Q: The target is a bacterial addiction module antitoxin: MNGRYRVELAESARRDLKKVSPQVKEEILAAIEELADGPRPVGCRKVRGADAYRIRVGAYRVIYQVFDVRLVVMVVRVGHRREVYRGFG

The starting minibinder is: DEFEKLEDYMWDLFEKQEKAADNGDFKTFEKNLKKLGKALVKLIRKFGKRGRRYVHNFADDVGEDFEDRYKKRAPGAYKAMKKLLSQEWDAVQ

Co-folded model of the target and the binder:
């Protein structure tokens, strides 16, 4: 078991989070915080076309990268399931 | 571009069939499910690897959502959607 991960938000994810309601944002941030204790929780999936994982929060998705050597989780996108996969082809 | 238009069309169909499943409107559900299947095949056939990657991510994602919402509440709708997603994936193998 690796130690606790540092969770960082890429600028793209910060911009994405400005677009969600305060209630949904709170839920998303709570789920992101939990990644610090385990970046590959039950229900996470690899994203085809990217070196990234995804978790679900209601209708929203958090796309993130995991750097095990540095113990970093980098959140790269946050978005509605309909929108978040654009560009992963 | 054509990919984005087909993507939007596909999501419109998916959302219509979700609403139909929520309302017990099985006729509308099946109508939109058939159109969704054709749209997924078109993405795969027309856009090669890009289409297959997108359909994979779509199917993997919405399959989980659909299972969570409908496996117990609307098992017929769940089975139909699962069959569709499995058939489209198998068709590209």
């Amino acid at each position: 078991m690796n130690g606790r991960y540092r969770v960082e938000l890429a600028e793209s994810a910060r911009r994405d989070l400005k677009k969600v309601s305060p209630q949904v944002k709170e839920e998303i941030l709570a789920a992101i915080e939990e990644l610090a204790d385990g970046p590959r929780p039950v229900g996470c999936r690899k994203v085809r076309g990217a070196d990234a994982y995804r978790i679900r929060v209601g209708a929203y998705r958090v796309i993130y990268q995991v750097f095990d050597v540095r113990l970093v989780v980098m959140v790269v996108r946050v978005g509605h399931r309909r929108e978040v996969y654009r560009g992963f082809g | 571009d054509e990919f984005e238009k087909l993507e939007d069309y596909m999501w419109d169909l998916f959302e219509k069939q979700e609403k139909a499943a929520d309302n017990g409107d099985f006729k509308t559900f099946e109508k939109n499910l058939k159109k969704l299947g054709k749209a997924l095949v078109k993405l795969i056939r027309k856009f090669g690897k890009r289409g297959r990657r997108y359909v994979h991510n779509f199917a993997d994602d919405v399959g989980e959502d659909f299972e969570d919402r409908y496996k117990k509440r609307a098992p017929g709708a769940y089975k139909a959607m699962k069959k569709l997603l499995s058939q489209e994936w198998d068709a590209v193998q």

A: All structures and outcomes here are computed predictions, with no measurements behind them.

Q: The first trial is D65H, in the binder's helix 3, where D65 forms salt bridges with target R56, R61 and R81. What happens?

A: Predicted binding is weaker, so the starting design remains the incumbent, the best so far. No reliable pose emerges. Histidine is mostly neutral and probably cannot replace a negative charge among arginines.

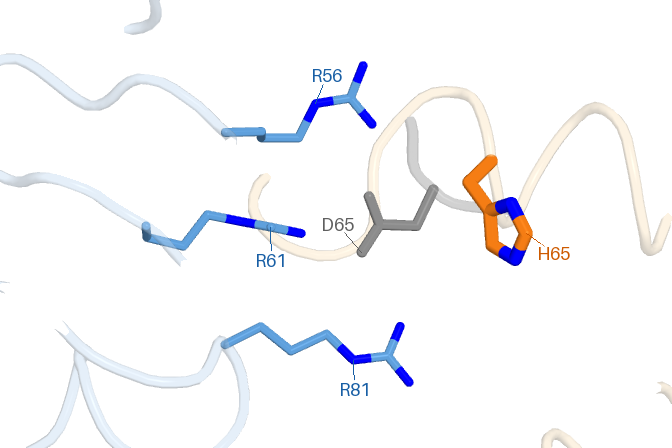
D65H laid onto the earlier pose, with the old side chain gray, the new one orange, and target R56, R61 and R81 blue. Throughout, dashed lines are the polar contacts of just the one model drawn; the discussion ignores those that don't recur across predictions.

Q: On the same helix, N57 rests against target R48 and Y85 and hydrogen-bonds to R48's backbone. What does N57D do?

A: It scores about level with the incumbent and is not kept. The aspartate forms a salt bridge with R48, but packing against target G49, R86 and G89 disappears, perhaps cancelling the gain.

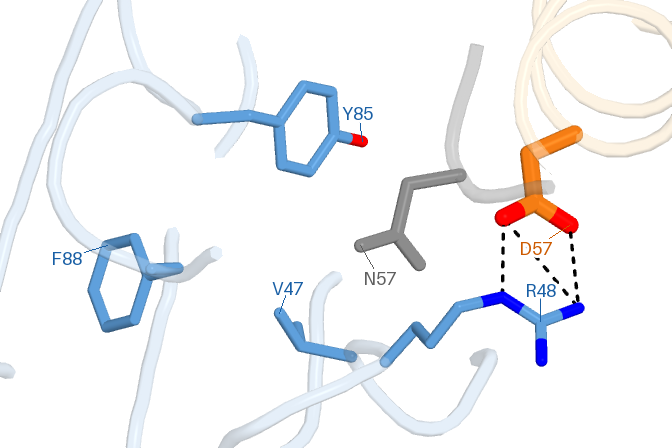
N57D with target V47, R48, Y85 and F88.

Q: E64D shortens a helix 3 acid that pairs with target R45, R54 and R56. How does it fare?

A: It is expected to enhance affinity and joins the incumbent. D64 keeps the bridges to R45 and R54 and still touches R56, while binder D60 gains packing against R45. The shorter side chain may let the helix sit more snugly.

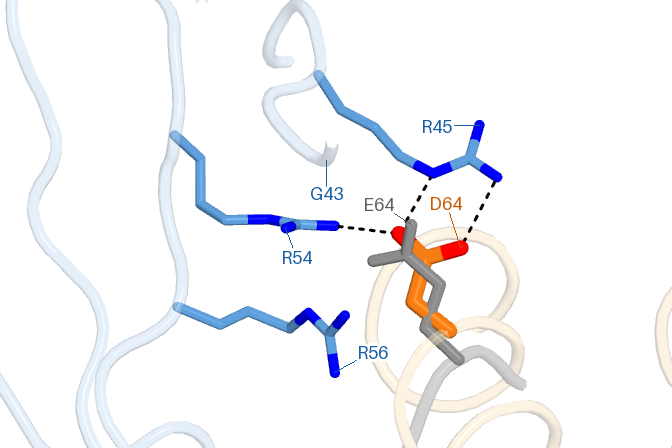
E64D with target R45, R54 and R56.

Q: What about N57Y, at the asparagine beside target R48 and Y85?

A: The predicted effect is negative. Tyrosine keeps the backbone hydrogen bond and lies against target V47, Y85 and F88, but binder R53 and D61 lose packing on target G49 and R61. Its bulk may displace its neighbours.

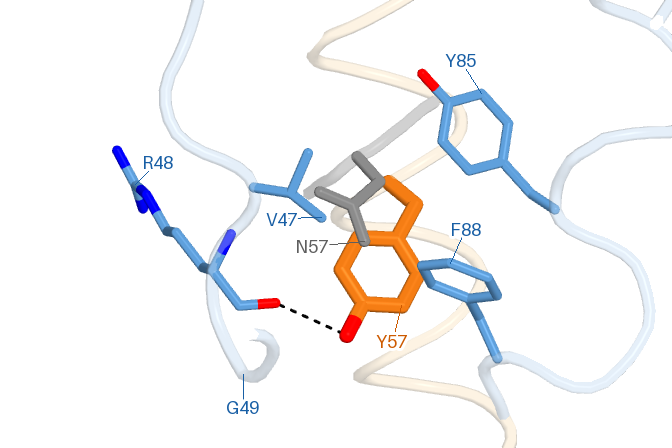
N57Y with target V47, R48, Y85 and F88.

Q: Next is E18D+D60W. E18 in helix 1 pairs with target R81, and D60 in helix 3 with target R45.

A: This scores far below the incumbent, with no dependable pose. A shortened reach to R81 or a lost charge beside R45 could be responsible, but the trial cannot separate them.

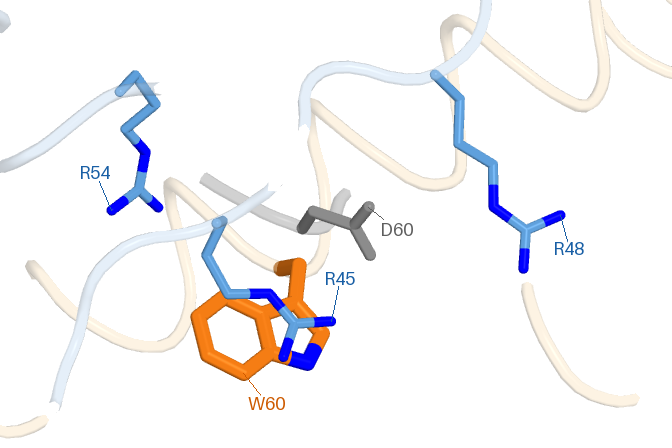
D60W with target R45, R48 and R54.

Q: E7N+D60L+D68N replaces acids that pair with target R86, R45 and R56, respectively. What follows?

A: Predicted binding is much weaker. N7 hydrogen-bonds to the backbone of target R82, L60 and N68 only graze R56, and binder D8 loses its salt bridges too. Removing so much negative charge probably suits this arginine-rich surface poorly.

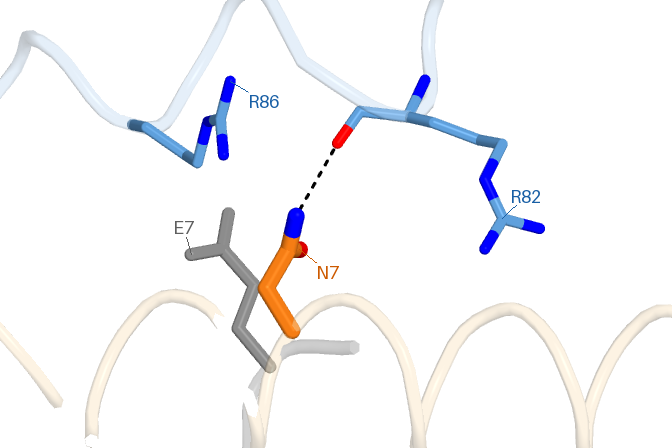
E7N with target R82 and R86.

Q: In helix 1, W11 lies against target R81 and R82. How does W11R compare?

A: It is expected to reduce affinity sharply. The binder cannot be placed with confidence, plausibly because a broad ring suited to packing against arginines gives way to a charge that repels them.

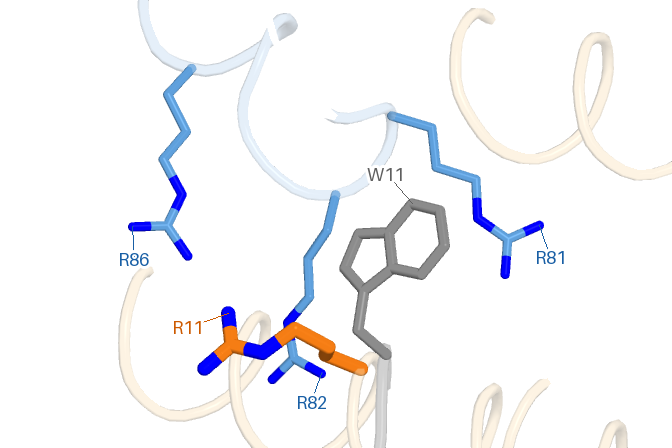
W11R laid onto the earlier pose, with target R81, R82 and R86.

Q: And D8W+W89E? D8 bridges to target R82 and R86, while W89, in a binder loop, just brushes target R48.

A: The pair is expected to hurt. W8 retains a backbone hydrogen bond with R82 but no salt bridges, and E89 makes no lasting contact. The lost bridges are a possible cause, though neither mutation is tested alone.

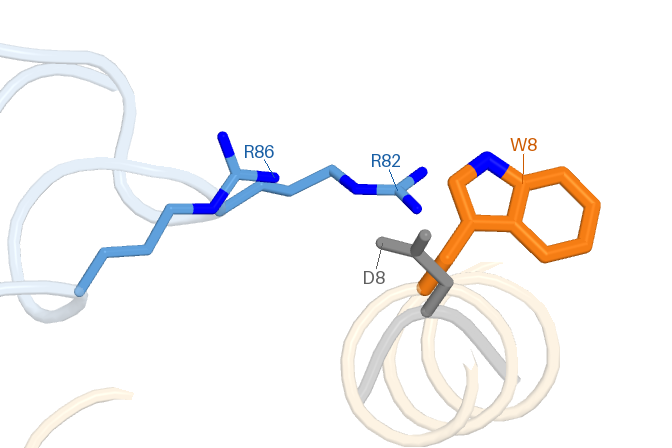
D8W with target R82 and R86.

Q: E7V+K16L alters helix 1, where E7 both packs and pairs with target R86 and K16 has no steady partner. What is the result?

A: Predicted binding is stronger, and both mutations carry forward. V7 still rests on R86, binder Y54 now joins it, and L16 stays off the interface. Packing may matter more than charge at position 7, although L16 could contribute by stabilizing the helix.

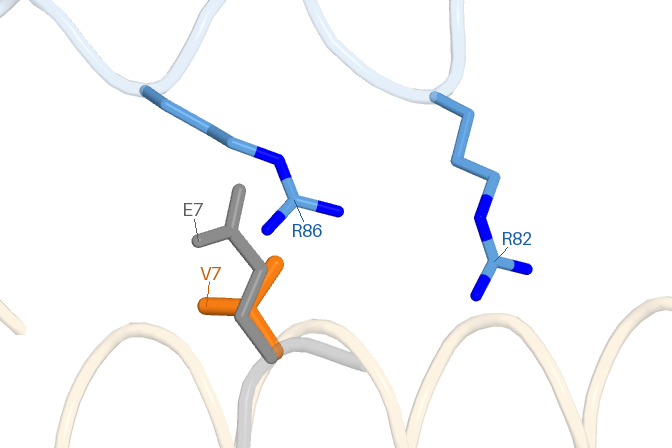
E7V with target R82 and R86.

Q: W11E puts an acid in place of the ring against target R81 and R82. What is predicted?

A: A strongly negative effect. E11 bridges to R81 and touches R82, but binder E18 and D65 lose their own bridges to R81. With either charge faring poorly here, the ring's broad surface is probably what counts.

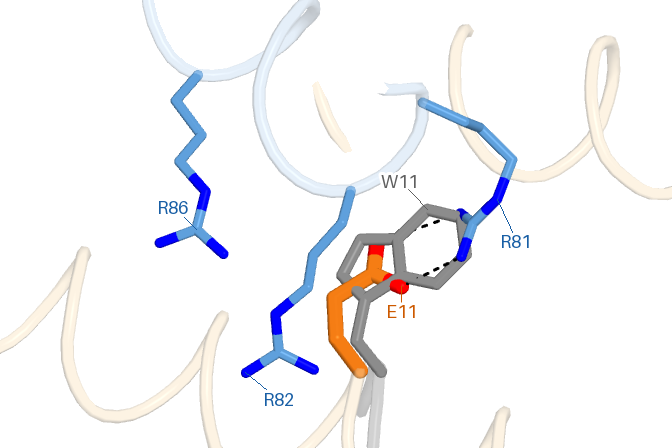
W11E with target R81, R82 and R86.

Q: How about R53V+N57D? Binder R53 lies against target R48, G49 and F88, and N57 against R48 and Y85.

A: Predicted binding is essentially unchanged, so the incumbent stays. V53 touches only R48, while D57 packs against target V47, R48 and Y85 and hydrogen-bonds to the R48 and G49 backbone. Gains and losses may balance.

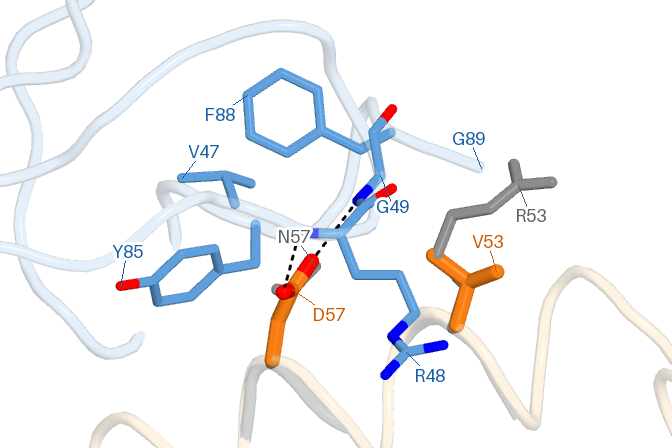
R53V+N57D with target V47, R48, G49, Y85 and F88.

Q: D65H comes up on the current incumbent, again replacing the partner of target R56, R61 and R81. How does it score?

A: Below the incumbent. H65 only skims R56 and R81, and binder D61 and D64 lose contacts as well, suggesting that this arginine cluster needs an acid.

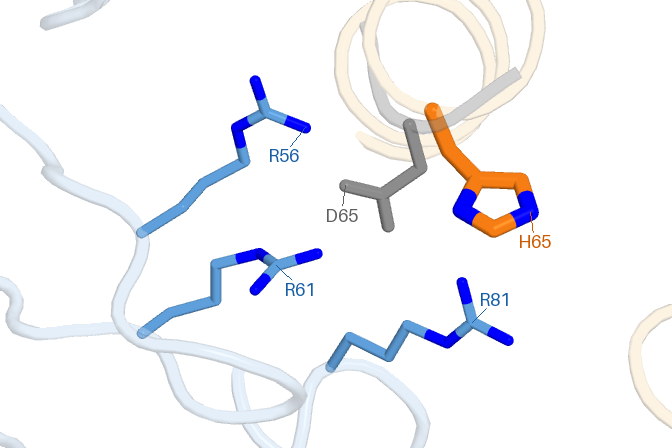
D65H with target R56, R61 and R81.

Q: F14V changes a helix 1 residue that hardly reaches target R81. What does it do?

A: It is expected to enhance affinity greatly and is kept. Valine makes equally little contact with R81, and binder D61 loses a bridge to target R54, so the contacts do not explain the gain.

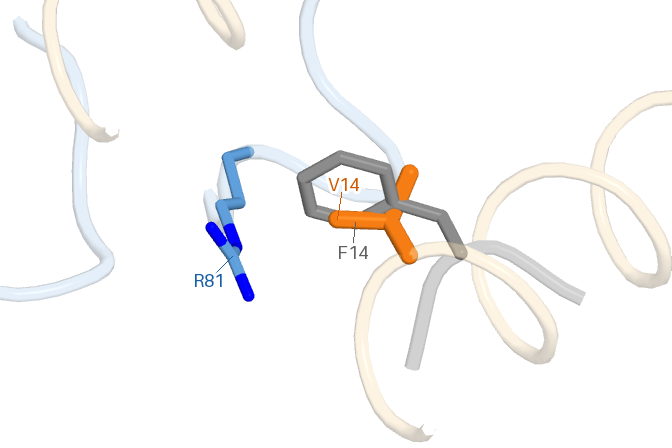
F14V with target R81.

Q: Early in helix 1, E4 forms a salt bridge with target R86. What about E4D?

A: The predicted effect is neutral, and the incumbent stands. D4 keeps the bridge and adds a backbone hydrogen bond with R86, so either acid seems to serve.

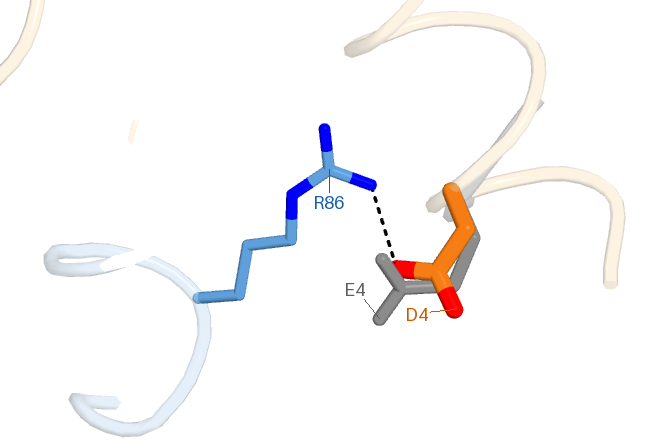
E4D with target R86.

Q: In E18P+D65N, both original acids pair with target R81, and D65 also with R56 and R61. What happens?

A: Predicted binding weakens. P18 has no stable contact and N65 only grazes R56 and R81, although binder D61 picks up a bridge to R81. Lost charge is a likely cause, and proline may also distort helix 1.

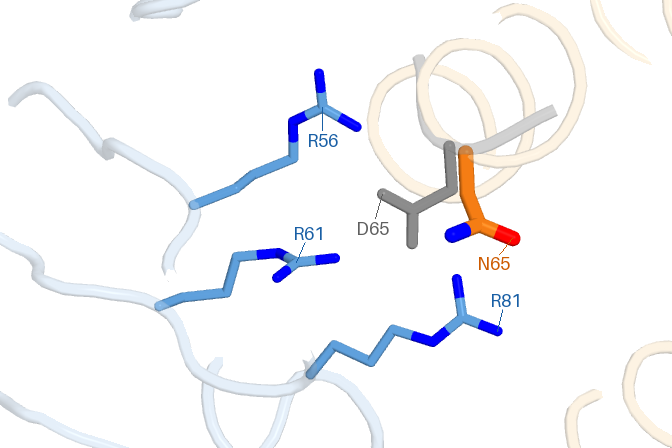
D65N with target R56, R61 and R81.

Q: Next is E4D+R53N+E88D. E4 pairs with target R86, R53 touches target R48 and G49, and loop residue E88 has no regular contact.

A: The combination scores above the incumbent and replaces it. D4 again adds its backbone hydrogen bond, N53 rests on R48, D88 stays uninvolved, and binder D90 gains a bridge to R48. Since E4D alone changes little, removing a positive charge near R48 may help. That is uncertain, as R53V+N57D also removes it without benefit.

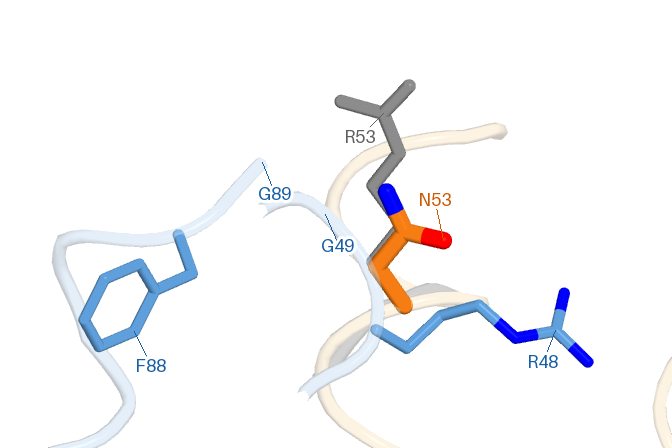
R53N with target R48, G49, F88 and G89.

Q: And D4Q+D8Y? Both aspartates bridge to target R86, and D8 also has a backbone hydrogen bond with target R82 and sits near the like-charged E83.

A: It scores about the same and is not adopted. Q4 hydrogen-bonds to R86 and Y8 to E83, each packing against its partner, while binder V7 loses touch with R86. New contacts and less repulsion may offset the missing bridges.

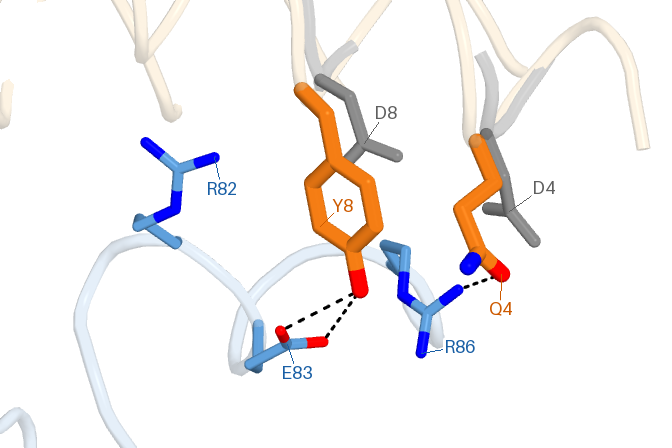
D4Q+D8Y with target R82, E83 and R86.

Q: Which design is best overall?

A: The one carrying E4D+E7V+F14V+K16L+R53N+E64D+E88D, which scores far above the start and has a confidently predicted interface. Its sequence is: DEFDKLVDYMWDLVELQEKAADNGDFKTFEKNLKKLGKALVKLIRKFGKRGRNYVHNFADDVGDDFEDRYKKRAPGAYKAMKKLLSQDWDAVQ

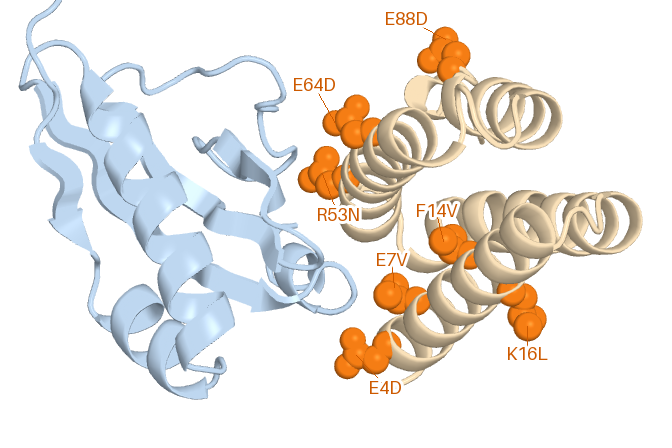
The final complex, with the target pale blue, the binder pale orange, and side chains that differ from the start as orange spheres.

Q: What does this target want from a binder?

A: The predictions favor two acidic helices facing its arginines. In binder helix 3, aspartates at 60, 61, 64, 65 and 68 engage target R45, R54, R56, R61 and R81, with aspartate preferred to glutamate at 64. In helix 1, D4, D8, D12, E15 and E18 pair with target R81, R82 and R86, and the aromatic W11 lies against R81 and R82.

Elsewhere on the binder, the predictions favor modest side chains: valine over phenylalanine at 14, and asparagine or aspartate at 57, beside the backbone of target R48. V7 and N53 have support only in combination with other mutations. The changes to avoid are a charged residue at 11, a bulky ring at 57, losing the acid at 65, and combinations that remove it at 60.